The target is an archaeal tRNA uridine(34) hydroxylase N-terminal domain-containing protein, and the binder is a 69-residue helical minibinder.

Target sequence: MWTNISAYKFLDMPEFEELREPLKEFCDSHGIYGTILLSPEGINIFLSAPREKIDIFVDHIKSDERFSDIWVKYSESEDCAFRKMNVRLKKEIISMGDPSVKPHEFTGNHIQPRNSKNG

Starting design: DDDDEDDIIIIEVLALIQALIERAKKLGKKEAKEIGKELKKILEDLIKKYPNFSAILKIFLREVEEILQ

Predicted starting complex, target first:
């Protein structure tokens, strides 16, 4: 029996890169599988593990004041959906939080950072 | 790792779907339902393509059903 969670919070996290290794190590040491997306604009968490391990993770993430109110949703399954644990850094979550982006209109309309042009 | 890319693809889609659900909750009822209908179709297709993710995908279907009420 696997307990699955989907959790997220949008917030300013300029220090988001510092979360990668501790989260990866925490999940690996507890046998938790899934993917966590980290960006300067927030976090998305998708994990699968036995319920006991999921509860430990949820307590762990909520002990950080930034995530004490994170919205967590649960389901159960007979099999684990994930084969590994990954924590990925994303440059932006524009497609996730941009009010002008729609699923079918999410094409190559990405906005490049302007610093590459230097003016 | 290359064999992780399928999981990452589905996860990025789920993160987008989560953001669109949050958007829909802030819109007017008709606009929210239009997004919800589209998301339901996408989620049902994803369940067929990724049956091992069905339990996670059903979390999102429940939220979409709230929008469609």
């Amino acid at each position: 029996m696997w307990t699955n969670i989907s959790a997220y919070k949008f917030l300013d996290m300029p220090e988001f890169e510092e979360l990668r290794e501790p989260l990866k190590e925490f999940c690996d040491s507890h046998g938790i599988y899934g993917t966590i997306l980290l960006s300067p604009e927030g976090i998305n968490i998708f994990l699968s593990a036995p319920r006991e391990k999921i509860d430990i993770f949820v307590d762990h993430i909520k002990s950080d004041e930034r995530f004490s109110d994170i919205w967590v949703k649960y389901s159960e399954s007979e099999d684990c959906a994930f084969r590994k644990m990954n924590v990925r850094l994303k440059k932006e979550i524009i497609s996730m939080g941009d009010p002008s982006v729609k699923p079918h209109e999410f094409t190559g309309n990405h906005i490049q950072p302007r610093n590459s042009k230097n003016g | 790792d290359d064999d992780d890319e399928d999981d990452i693809i589905i996860i990025e889609v789920l993160a987008l779907i989560q953001a669109l659900i949050e958007r829909a909750k802030k819109l007017g009822k008709k606009e929210a339902k239009e997004i919800g209908k589209e998301l339901k179709k996408i989620l049902e297709d994803l369940i067929k393509k990724y049956p091992n993710f069905s339990a996670i995908l059903k979390i999102f279907l429940r939220e979409v059903e709230e929008i469609l009420q």

The binder's first and third helices lie against the target's strands and neighbouring loops. Binder I11, L14, I56 and F60 supply hydrophobic contacts, while E12 and E63 form salt bridges. All structures and outcomes here are computed, with no experimental check. Each variant is built on and compared with the incumbent, the best design so far.

## Variant 1

L14Y, L20Y and I59L: keep or toss?

Result: Toss; predicted binding worsens greatly. The original side chains, in helices 1 and 3, rest against target F46, P103 and K73–S75, respectively. The variant cannot be placed reliably, so no contact singles out a culprit.

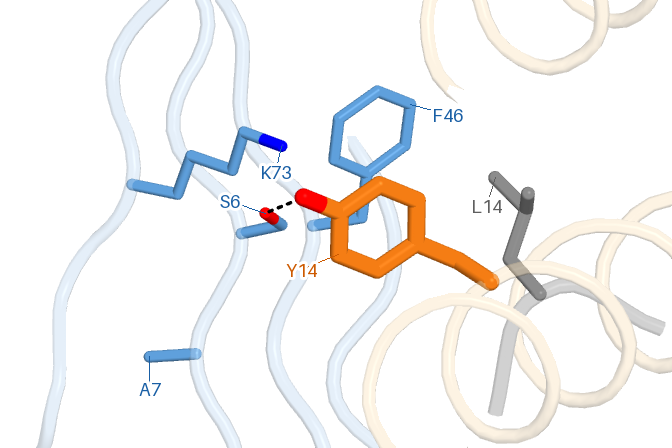
L14Y near target S6, F46 and K73, with the old side chain gray, the new one orange and target residues blue. Only one of the repeated predictions is pictured each time, with dashes for its possible hydrogen bonds; the text follows the consensus of the predictions, so the two can differ.

## Variant 2

With R23F and F60W, is the binder predicted to become less sticky?

Result: Yes, less sticky. Binder R23 hydrogen-bonds to the target backbone at D98, P99 and V101; phenylalanine cannot, and finds no lasting partner. Binder W60 still meets target S6 and F46, but the pose shifts. Lost hydrogen bonds or added bulk could be responsible.

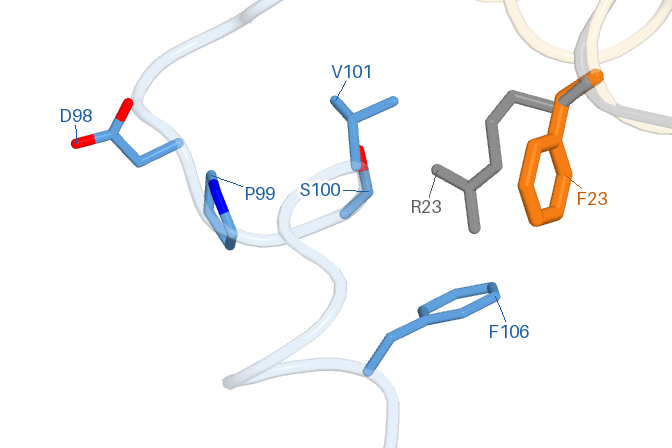
R23F near target D98, P99 and V101.

## Variant 3

Can I order D4Q, A15N and E22L without expecting to lose binding?

Result: Yes, predicted binding holds steady. Binder N15 gains hydrogen bonds to target N44 and the I93 backbone. However, Q4 leaves target K84, and L22 trades a hydrogen bond to target Y8 for packing alone, against Y8 and F10. These helix 1 changes may cancel.

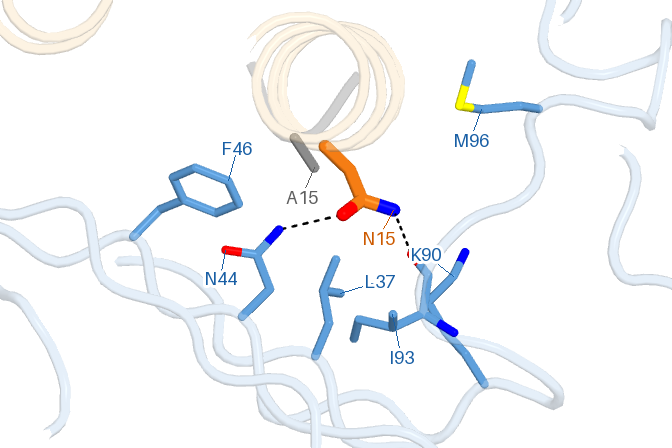
A15N near target L37, N44 and I93.

## Variant 4

Quick check on L16F: predicted gain, loss or wash?

Result: Wash. Binder L16, in helix 1, has no persistent partner, whereas the larger ring reaches target V101 and F106. That extra hydrophobic contact brings no evident benefit.

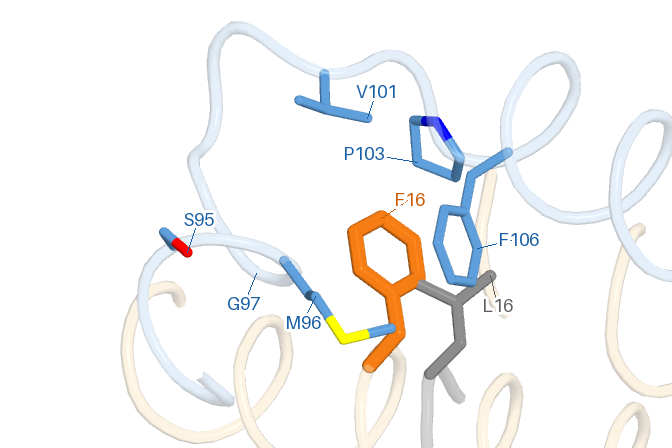
L16F near target V101 and F106.

## Variant 5

My budget covers only predicted improvements. Does D4E qualify?

Result: It doesn't; computed binding is flat. Near the binder's N-terminus, the longer acid turns packing against target K84 into a salt bridge. Water may compete for this charge pair, limiting its worth.

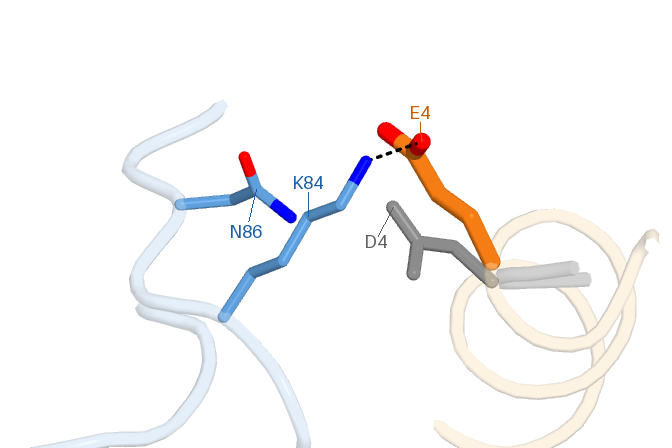
D4E near target K84.

## Variant 6

L20Q: keep or toss?

Result: Either; predicted binding is about the same, so the incumbent stays. Glutamine retains the leucine's contact with target P103 and adds hydrogen bonds to the G97 and V101 backbone. These may merely replace bonds to water.

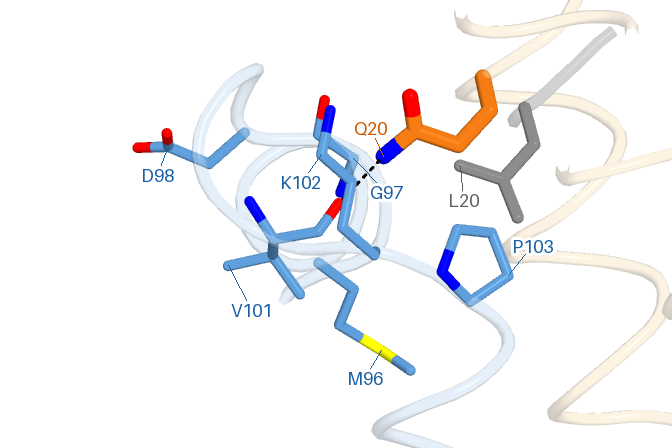
L20Q near target G97, V101 and P103.

## Variant 7

Does F60L make the binder less sticky in the prediction?

Result: No, it is predicted to be stickier and becomes the incumbent. In helix 3, F60 presses on target S6 and F46, while leucine only grazes S6. The binder shifts, and its Q18 gains hydrogen bonds to target S6, N44 and the A7 backbone, although E63 loses its salt bridge to target K73. Less bulk plausibly lets the helices seat better, consistent with the tryptophan variant's decline.

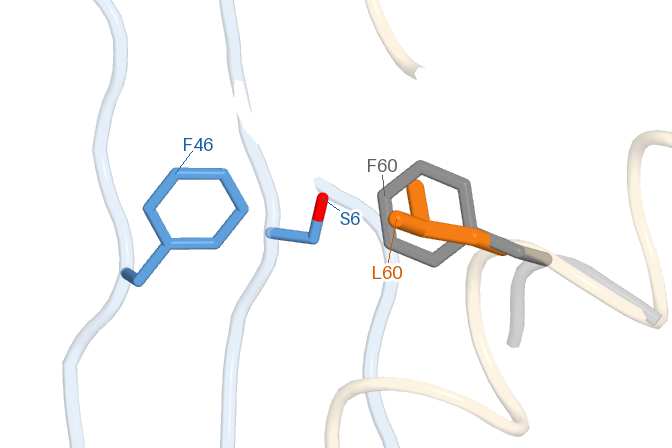
F60L near target S6 and F46.

## Variant 8

Can I order L20Y with E63D and expect no loss of binding?

Result: Yes, binding is predicted to hold, though the incumbent stays. Binder L20 now only brushes the target, whereas tyrosine packs along target G97, V101–P103 and F106. Binder D63 restores the salt bridge to target K73. Tolerance of Y20 here suggests that variant 1 suffered from its other substitutions, though the background differs.

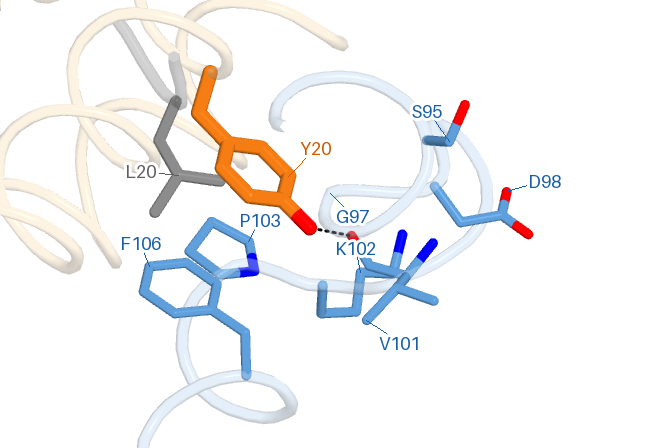
L20Y near target G97, V101, P103 and F106.

## Variant 9

A55L: is the forecast a gain, loss or wash?

Result: Loss. Binder A55, in helix 3, makes a backbone hydrogen bond to target S75. Leucine reaches target S77 and A81, but that bond disappears as the pose shifts, and binder F53 and I56 let go of target A81 and N4. The larger side chain probably props the helix away.

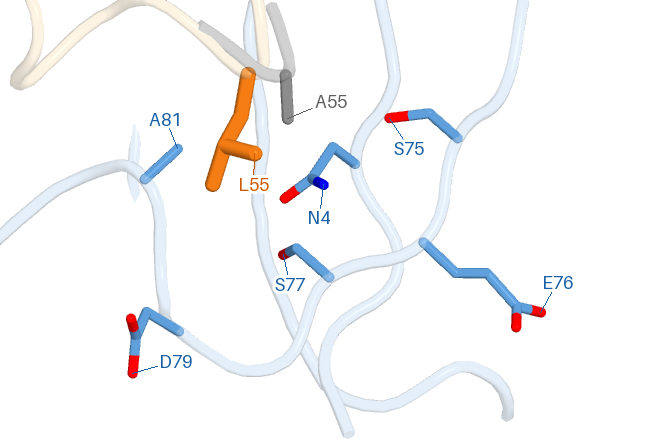
A55L near target S75, S77 and A81.

## Variant 10

I can only fund predicted gains. Does E22I with A55H qualify?

Result: It doesn't; predicted binding falls sharply. Binder I22 packs against target Y8, F10 and W71 but forfeits the hydrogen bond to Y8. Binder H55 keeps the bond to target S75 and adds one to the E76 backbone. Elsewhere, binder Q18 loses its bond to target A7. Bulk at position 55 is again a suspect, but either substitution could contribute.

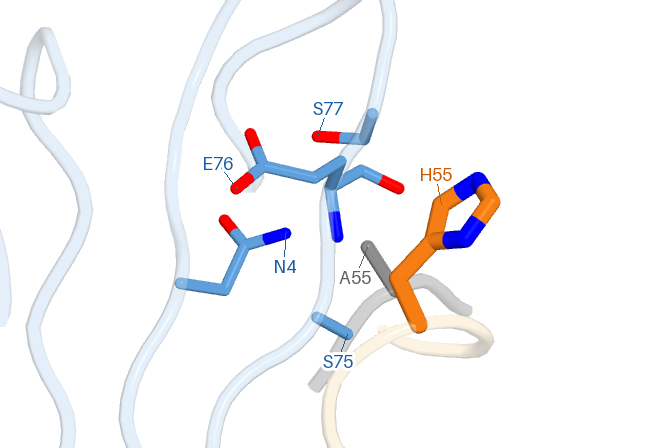
A55H near target S75, E76 and S77.

## Variant 11

K25Q: keep or toss?

Result: Either; modelled binding hardly moves, and the incumbent remains. In helix 1, lysine skims target Y8, while glutamine hydrogen-bonds to it, apparently to little advantage.

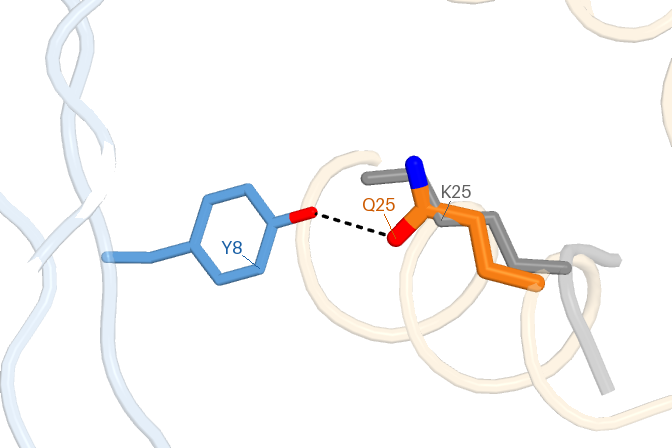
K25Q near target Y8.

## Variant 12

With L14M, should I expect a less sticky binder?

Result: No, it is predicted to be stickier and takes over as incumbent. Both side chains pack against target F46, and the pose shifts. The contacts do not explain the gain, but flexible, unbranched methionine may fit the ring better than leucine or the rigid tyrosine of variant 1.

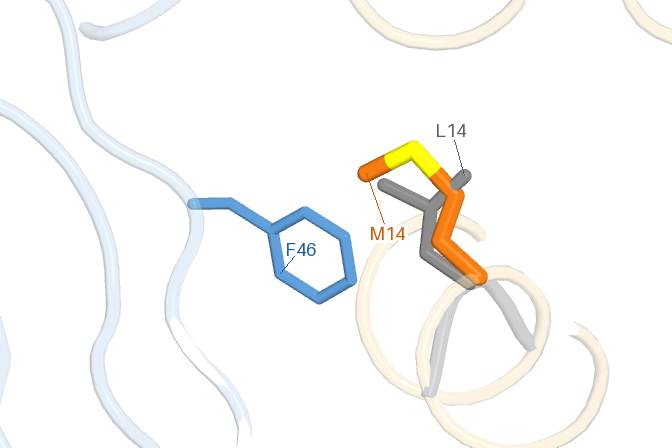
L14M near target F46.

## Variant 13

Can I order D7E and E22Y without expecting weaker binding?

Result: Yes, predicted binding improves, and both are carried forward. Binder E7 lightly reaches target T35, F82 and R83, where aspartate had no stable contact. Binder Y22 gives up the hydrogen bond to target Y8 but covers Y8, F10 and M96, while binder E63 gains a bond to Y8. A ring plausibly suits this aromatic patch better than leucine or isoleucine, but neither substitution is tested alone.

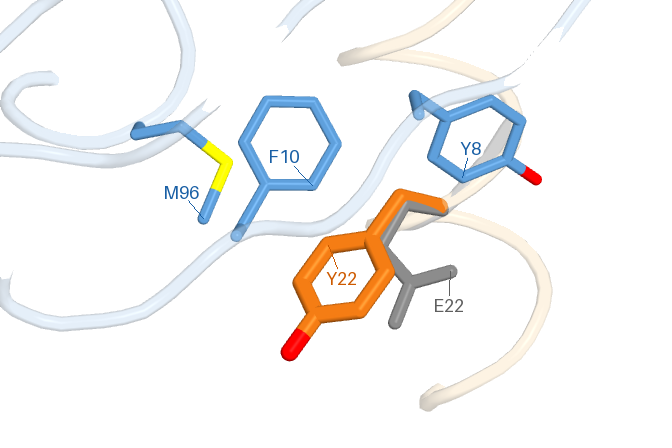
E22Y near target Y8, F10 and M96, with the old binder laid onto the new pose.

## Variant 14

Quick check on I8Q, I9W and Q18K: predicted gain, loss or wash?

Result: A large loss. In helix 1, Q8 drops a faint contact with target R88, and W9 meets target I111 and Q112 in place of H110. Binder K18 keeps the glutamine's hydrogen-bond partners and adds the target I45 backbone, while binder A15, A19 and E63 lose contacts. Burying lysine's charge could be costly, though the cause is unresolved.

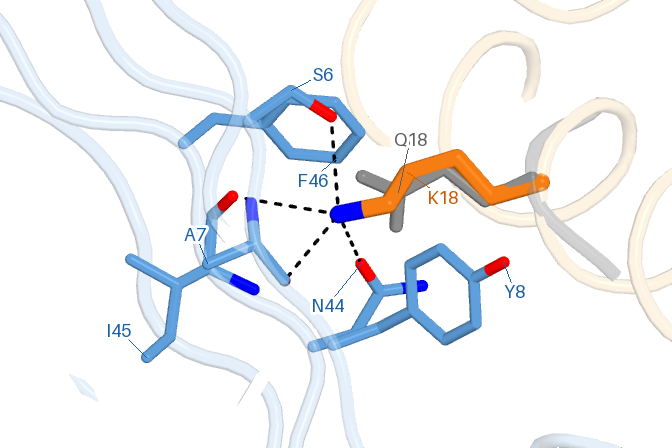
Q18K near target S6, A7, N44 and I45.

## Variant 15

Only predicted improvements fit my budget. Does the combination of I9R, E12D and E38R qualify?

Result: It qualifies; computed binding rises, giving a new incumbent. Binder D12 forms salt bridges with target R88 and K90, where glutamate paired only with K90. Binder I9 and E38 touched target H110 and P103, but neither arginine holds a contact. The added charge pairing may help, although the pose also shifts and the credit cannot be divided.

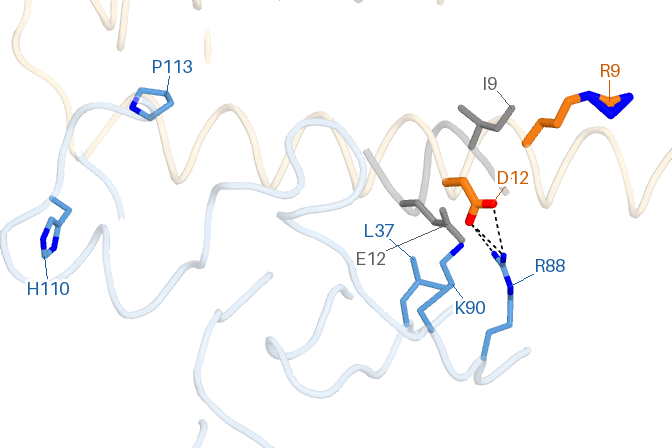
E12D and I9R near target R88, K90 and H110.

## Variant 16

L20Q on this incumbent: keep or toss?

Result: Either; predicted binding is essentially unchanged, and leucine stays. In this pose, neither side chain makes lasting contact with the target, which fits the flat response.

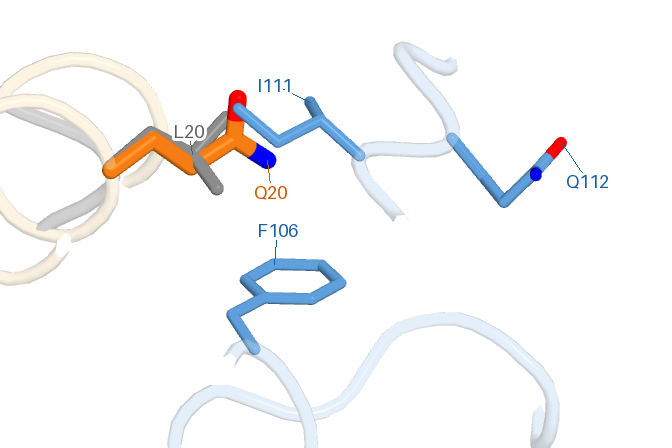
L20Q with target F106, I111 and Q112, the old binder laid onto the new pose.

## What the target wants

The best design is variant 15, carrying D7E, I9R, E12D, L14M, E22Y, E38R and F60L. Its interface is confidently modelled, and its predicted binding is far better than the start's.

Final design: DDDDEDEIRIIDVMALIQALIYRAKKLGKKEAKEIGKRLKKILEDLIKKYPNFSAILKILLREVEEILQ

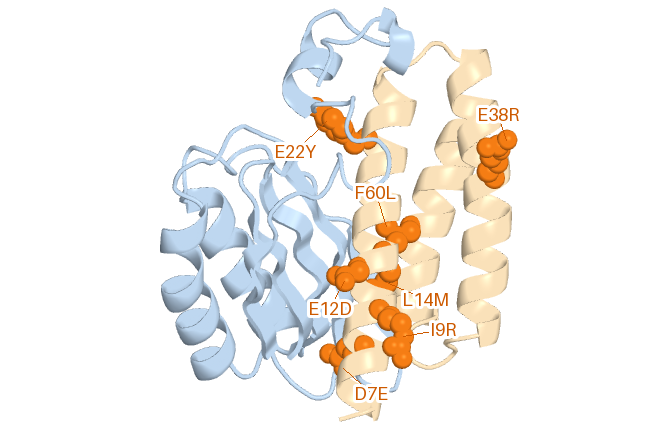
The final complex, with the target pale blue, the binder pale orange and side chains that differ from the start as orange spheres.

The predictions favor a snug hydrophobic core, with binder I11, M14, F53 and I56 covering the patch around target F46 and F82, and I59 lying across the neighbouring strands. The clearest single gains come from methionine at 14 and leucine at 60. Binder position 55 does best as small alanine, its backbone bonded to target S75.

Around that core, they favor a neutral hydrogen-bonding Q18 facing target S6, A7 and N44, an aromatic residue at 22 against target Y8 and F10, and an acid at 12 beside target R88 and K90. These preferences rest on combined substitutions and are less certain.

They argue against bulk at binder positions 55 and 60 and, tentatively, tyrosine at 14 or lysine at 18. Extra contacts from positions 4, 16, 20 and 25 bring little predicted benefit, so fit against the target's strands appears to matter more than added contacts at the edges.